The target is a cyclophilin TM1367-like domain-containing protein from Nitrososphaerota.

Target sequence: MSSVKKQVKIAVENLQEVKAELVRFYAPITVDEIIRKLPLEGFLASWENAIYITVDVERGAEKPVTKLRKGDIFYWPPGRVVGVALEEHSARTQTVKVGRCIDDVEPLKGARNGSRMRISPL

Starting nanobody, numbered sequentially along the chain: QVQLVESGGGLVQPRGSLRLSCAASGFTIGLQSMSWYRQAPGKEREMVSTIIASTGTTNYSDSVKGRFTISRDNAKNTVYLHMNSLKPEDTAVYYCNALRYPDEPWGQGTQVTVSS

None of these binders has been made or tested, and every structure and outcome is a computed prediction.

What happens with serine in place of Tyr101, in the nanobody's CDR3?

Prediction: Binding is expected to weaken. The tyrosine lies against the target's Ala50, Tyr52, Phe74, Trp76, His89 and Arg92, hydrogen-bonding to His89 and, through its backbone, to Tyr52. The serine candidate has no reliable bound model, probably because a hydroxyl without the ring cannot fill this aromatic pocket.

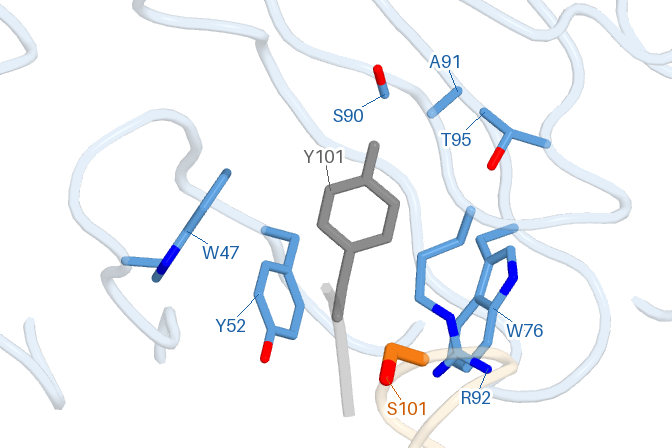
Serine in place of Tyr101, overlaid on the parent's pose near Trp47, Tyr52, Trp76 and Arg92, with the old side chain gray, the new one orange and target residues blue. These views use one predicted model apiece and draw its polar contacts as dashes; only those that persist from model to model count as bonds in the text.

How does isoleucine fare in place of Leu31, in CDR1?

Prediction: The modelled interface deteriorates. Leucine rests on the target's Phe43, Leu44, Ala45, Asn113 and Gly114, whereas the candidate finds no dependable placement. Isoleucine is just as large but branches nearer the backbone, so shape seems to matter here.

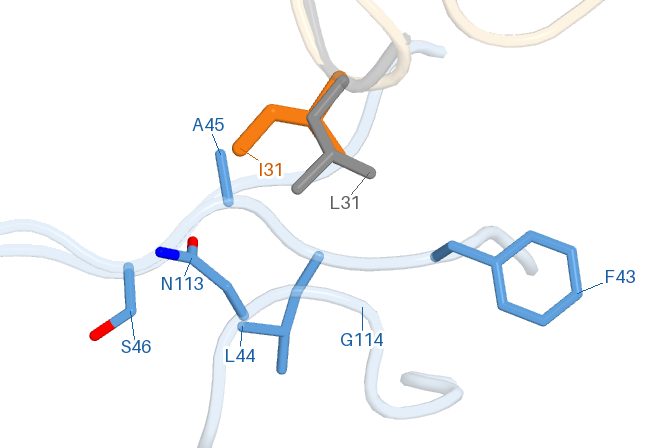
Isoleucine in place of Leu31, overlaid on the parent's pose near the target's Phe43, Leu44 and Ala45.

What about tyrosine in place of Arg100, in CDR3?

Prediction: Predicted binding is weaker, and the docking becomes uncertain. The arginine's backbone hydrogen-bonds to the target's Arg92. Tyrosine could in principle do the same, so the contacts do not explain the loss.

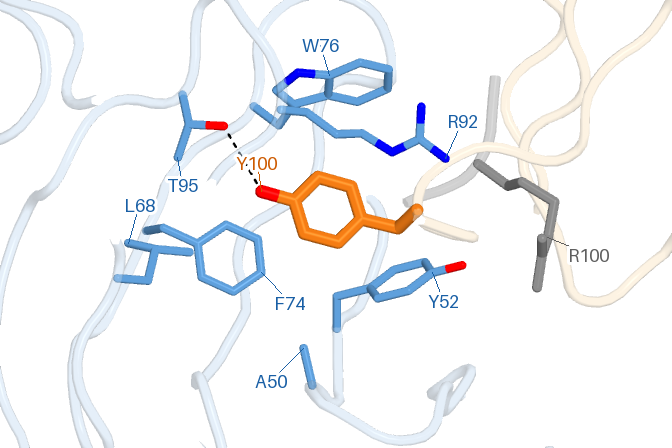
Tyrosine in place of Arg100, with the target's Tyr52, Phe74, Trp76 and Arg92.

What follows from histidine in place of Gln32 together with asparagine in place of Ser33, both in CDR1?

Prediction: The modelled interface improves, and this candidate becomes the parent. Histidine lies against the target's Tyr52, where glutamine made a hydrogen bond. Serine only grazed Thr54 and Gly79, but the longer asparagine hydrogen-bonds to the Gly79 backbone. The binder's Tyr101 also gains contact with Trp47. Either mutation, or both, may be responsible.

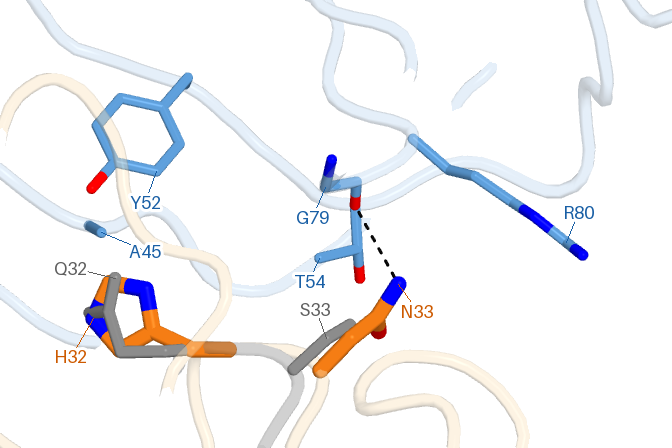
Histidine in place of Gln32 and asparagine in place of Ser33, with the target's Tyr52, Thr54 and Gly79.

Does serine in place of Thr57, in CDR2, make a difference?

Prediction: The mutation is predicted to be neutral, and the parent stays. Neither side chain keeps a lasting contact with the target.

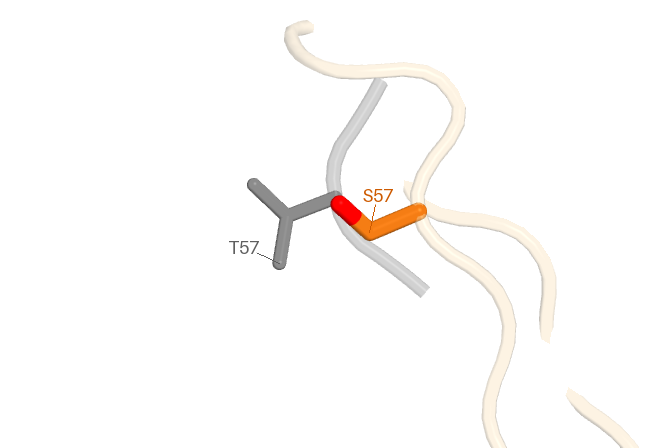
Serine in place of Thr57, with no target residue near enough to draw.

What does glycine do in place of Pro102, in CDR3?

Prediction: Predicted binding is about the same, so proline is kept. Proline rests on the target's Trp47 and makes a backbone hydrogen bond to Arg92, while glycine only brushes Trp47 and Tyr52. The backbones of the binder's Arg100 and Tyr101 now bond to Arg92, which may compensate.

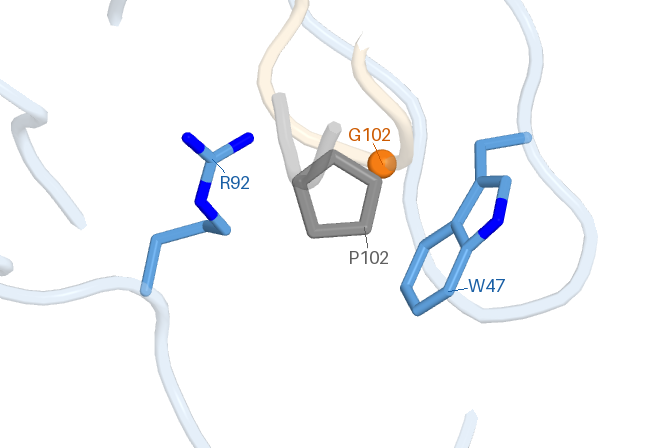
Glycine in place of Pro102, with the target's Trp47 and Arg92.

How does the pocket respond to tryptophan in place of the binder's Tyr101?

Prediction: The modelled interface deteriorates sharply, leaving no trustworthy bound arrangement. Tryptophan is aromatic but bulkier, and it lacks the hydroxyl suited to bonding with the target's His89. Taken with the serine result, this suggests a pocket closely matched to tyrosine.

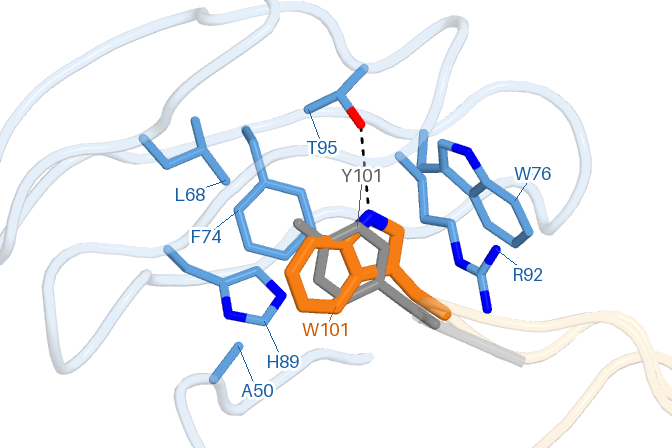
Tryptophan in place of Tyr101, with the target's Phe74, Trp76 and His89.

What comes of valine in place of Ala53, in CDR2, along with leucine in place of Pro102?

Prediction: The pair is predicted to be deleterious. In the parent, alanine lightly touches the target's Thr54, and proline meets Trp47 and Arg92. The candidate has no convincing placement. Added bulk at either site could be the cause, but the effects cannot be separated.

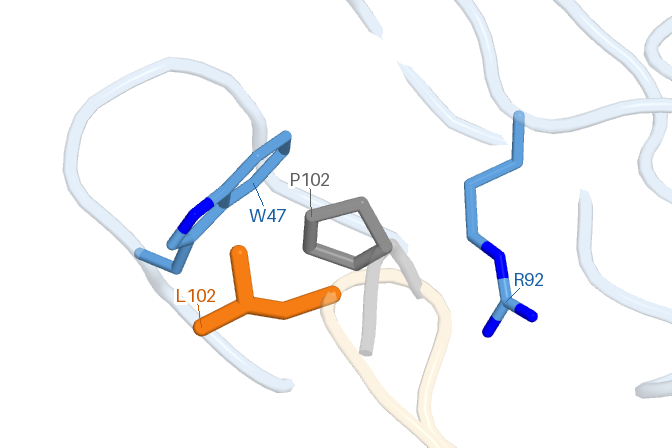
Leucine in place of Pro102, with the target's Trp47 and Arg92.

And methionine in place of the binder's Leu31?

Prediction: Predicted binding is much weaker, with no settled model of the complex. Methionine is hydrophobic too, but its longer, unbranched chain may not reproduce leucine's compact fit against the target's Phe43, Leu44 and Ala45.

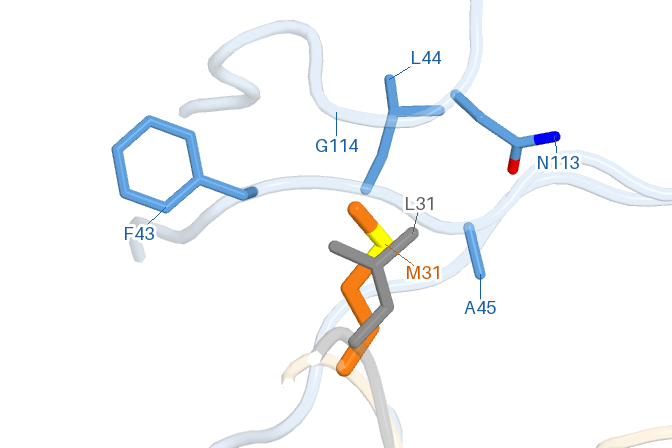
Methionine in place of Leu31, with the target's Phe43, Ala45 and Asn113.

What is the effect of asparagine in place of Ser54, in CDR2?

Prediction: The modelled interface holds steady, and serine stays. Serine sits against the target's Thr54, and asparagine instead hydrogen-bonds to that residue's backbone. The bond may bring little because both groups must give up bonds to water to form it.

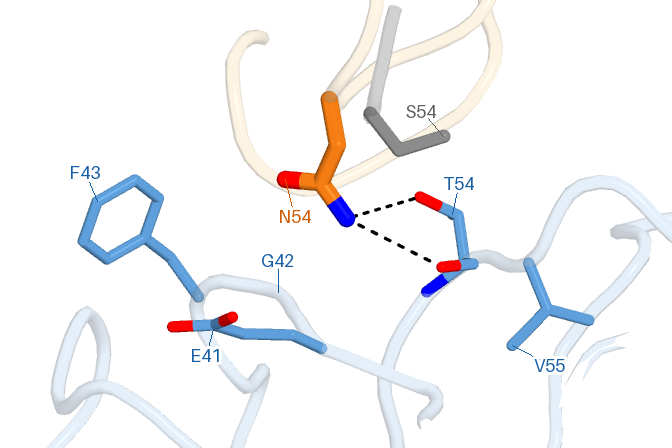
Asparagine in place of Ser54, with the target's Phe43, Thr54 and Val55.

How about glutamate in place of Leu99, in CDR3?

Prediction: This is predicted to be strongly deleterious. Leucine only skims the target's Trp76, Pro78 and Gly79, and with glutamate the docking is unreliable. Those residues offer no positive charge, so enclosing a carboxylate beside them is probably costly.

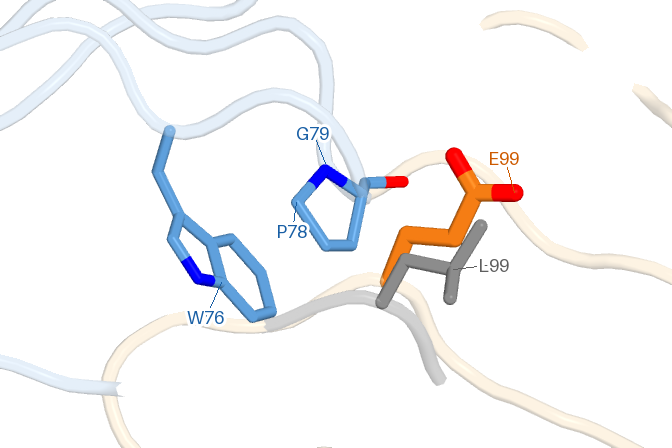
Glutamate in place of Leu99, with the target's Trp76, Pro78 and Gly79.

What happens with histidine in place of the binder's Leu31?

Prediction: Modelled binding falls steeply, and no clear bound position emerges. A flat, polar ring presumably suits the patch around the target's Phe43 and Ala45 poorly. As with isoleucine and methionine, it departs from leucine's shape.

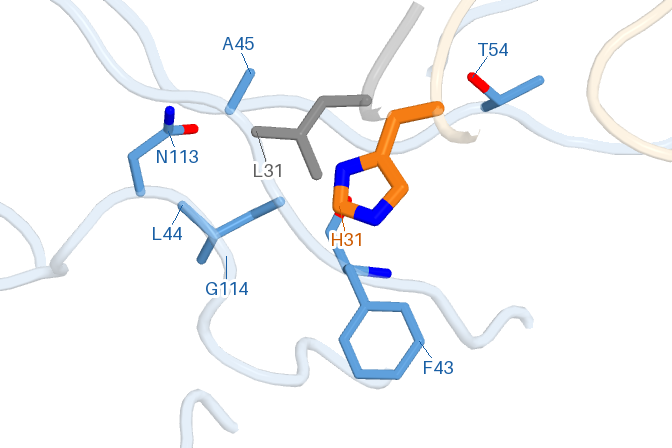
Histidine in place of Leu31, with the target's Phe43, Ala45 and Asn113.

What about glycine in place of the binder's Leu99?

Prediction: Predicted binding is much stronger, and this candidate is the new parent. Like leucine, glycine only grazes the target's Trp76, Pro78 and Gly79, now with Val81 as well. The main changes lie elsewhere. The binder's His32 gains a hydrogen bond to Tyr52, and its Glu104 settles against Pro78. Meanwhile the target's Arg92 loses its contact with Tyr101, its hydrogen bond to the Pro102 backbone and its salt bridge with Glu104. Removing the side chain may give CDR3 the room or flexibility to seat differently.

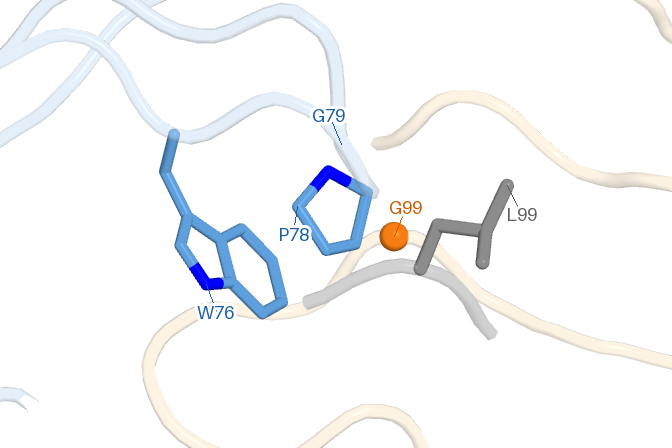
Glycine in place of Leu99, with the target's Trp76, Pro78 and Gly79.

On this parent, what does serine do in place of the binder's Thr57?

Prediction: Expected binding is again essentially unchanged, and threonine remains. Neither residue engages the target steadily, so the methyl group that distinguishes them seems unimportant.

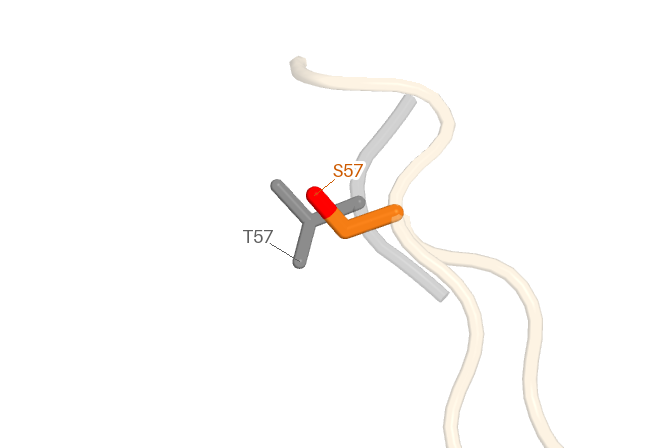
Serine in place of Thr57, with no target residue within drawing range.

How does the binder fare with tyrosine in place of Leu31 and tryptophan in place of Tyr101?

Prediction: The modelled interface deteriorates severely, and the complex cannot be placed with confidence. In the parent, leucine covers the target's Phe43, Ala45 and Gly114, while tyrosine fills the aromatic pocket. Both replacements add bulk. Tryptophan alone was very unfavorable on an earlier parent, so the share due to position 31 is unknown.

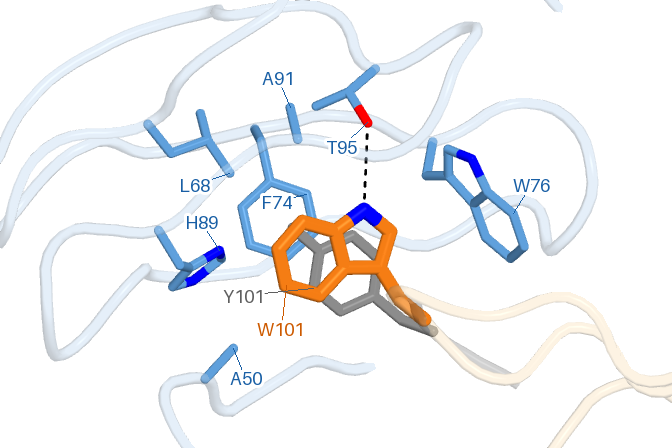
Tryptophan in place of Tyr101, with the target's Phe74, Trp76 and His89.

What results from isoleucine in place of the binder's His32?

Prediction: Binding is predicted to be weaker. Histidine both lies against the target's Tyr52 and hydrogen-bonds to it. Isoleucine keeps the contact but has no polar group for the bond, which probably explains the decline. The binder's Leu31 regains contact with Asn113, apparently without making up the difference.

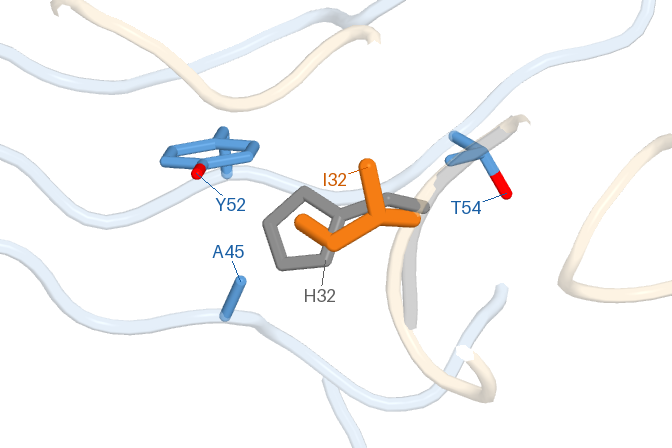
Isoleucine in place of His32, with the target's Ala45, Tyr52 and Thr54.

What does glutamate do in place of Asn59, in CDR2?

Prediction: The mutation is predicted to be beneficial and is carried forward. Asparagine makes only glancing contact with the target's Arg80, whereas the longer, negatively charged glutamate forms a salt bridge with it. Unlike at position 99, the carboxylate has a partner, which likely accounts for the gain.

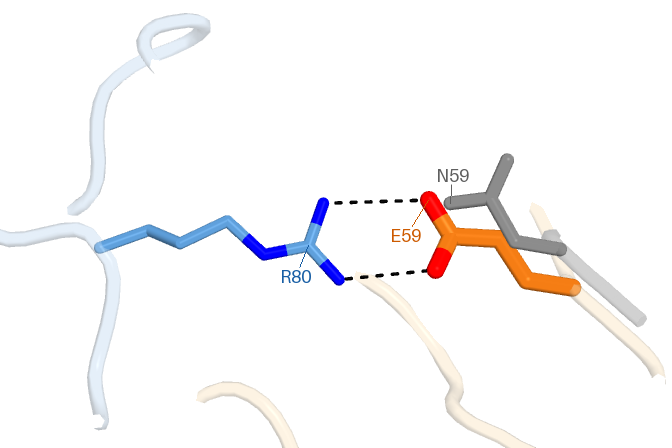
Glutamate in place of Asn59, with the target's Arg80.

What about methionine in place of the binder's Asn33?

Prediction: Predicted binding is far weaker, with no credible bound model. Methionine lacks the amide that hydrogen-bonds to the backbone of the target's Gly79, and its greater length may also crowd the site.

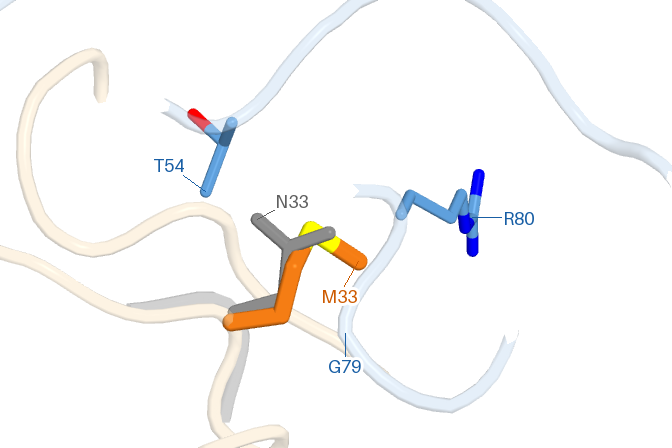
Methionine in place of Asn33, overlaid on the parent's pose near the target's Thr54, Gly79 and Arg80.

The best design carries His32, Asn33, Glu59 and Gly99. Its interface is modelled with confidence, and its predicted binding is much stronger than that of the starting nanobody.

Final sequence: QVQLVESGGGLVQPRGSLRLSCAASGFTIGLHNMSWYRQAPGKEREMVSTIIASTGTTEYSDSVKGRFTISRDNAKNTVYLHMNSLKPEDTAVYYCNAGRYPDEPWGQGTQVTVSS

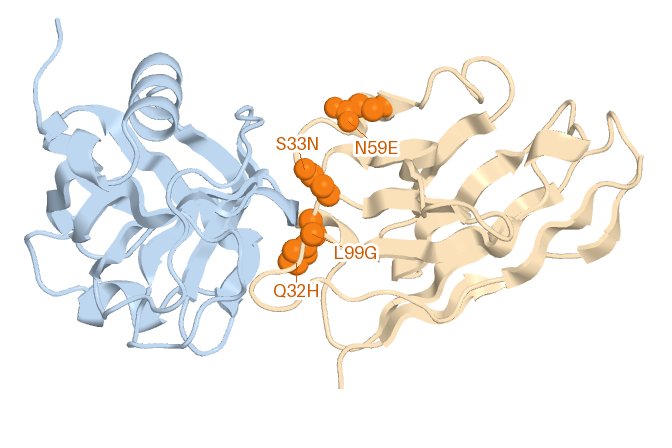
The final complex, with the target pale blue, the binder pale orange and the side chains that differ from the start as orange spheres.

For this target, the predictions favor two closely fitted anchors. One is tyrosine at binder position 101, lying among the target's Trp47, Ala50, Tyr52, Phe74 and Trp76 and hydrogen-bonded to His89. The other is leucine at 31, against Phe43, Ala45, Asn113 and Gly114. Every replacement tried at either position fares worse, even chemically similar ones.

Around these anchors, the models favor polar side chains with specific partners on the target: histidine at 32 for Tyr52, asparagine at 33 for the Gly79 backbone and glutamate at 59 for Arg80. In CDR3 they prefer glycine at 99. In the final model, the binder's Pro102 rests on Trp47, Asp103 forms a salt bridge with Arg92, and Glu104 lies against Trp76 and Pro78, while Ala53 in CDR2 meets Thr54. Binder positions 54, 57 and 102 tolerate asparagine, serine and glycine respectively, without gain.

The predictions argue against resizing or reshaping the anchors, putting hydrophobic side chains at 32 or 33, placing a negative charge at 99, exchanging Arg100 for tyrosine, and enlarging positions 53 and 102 together.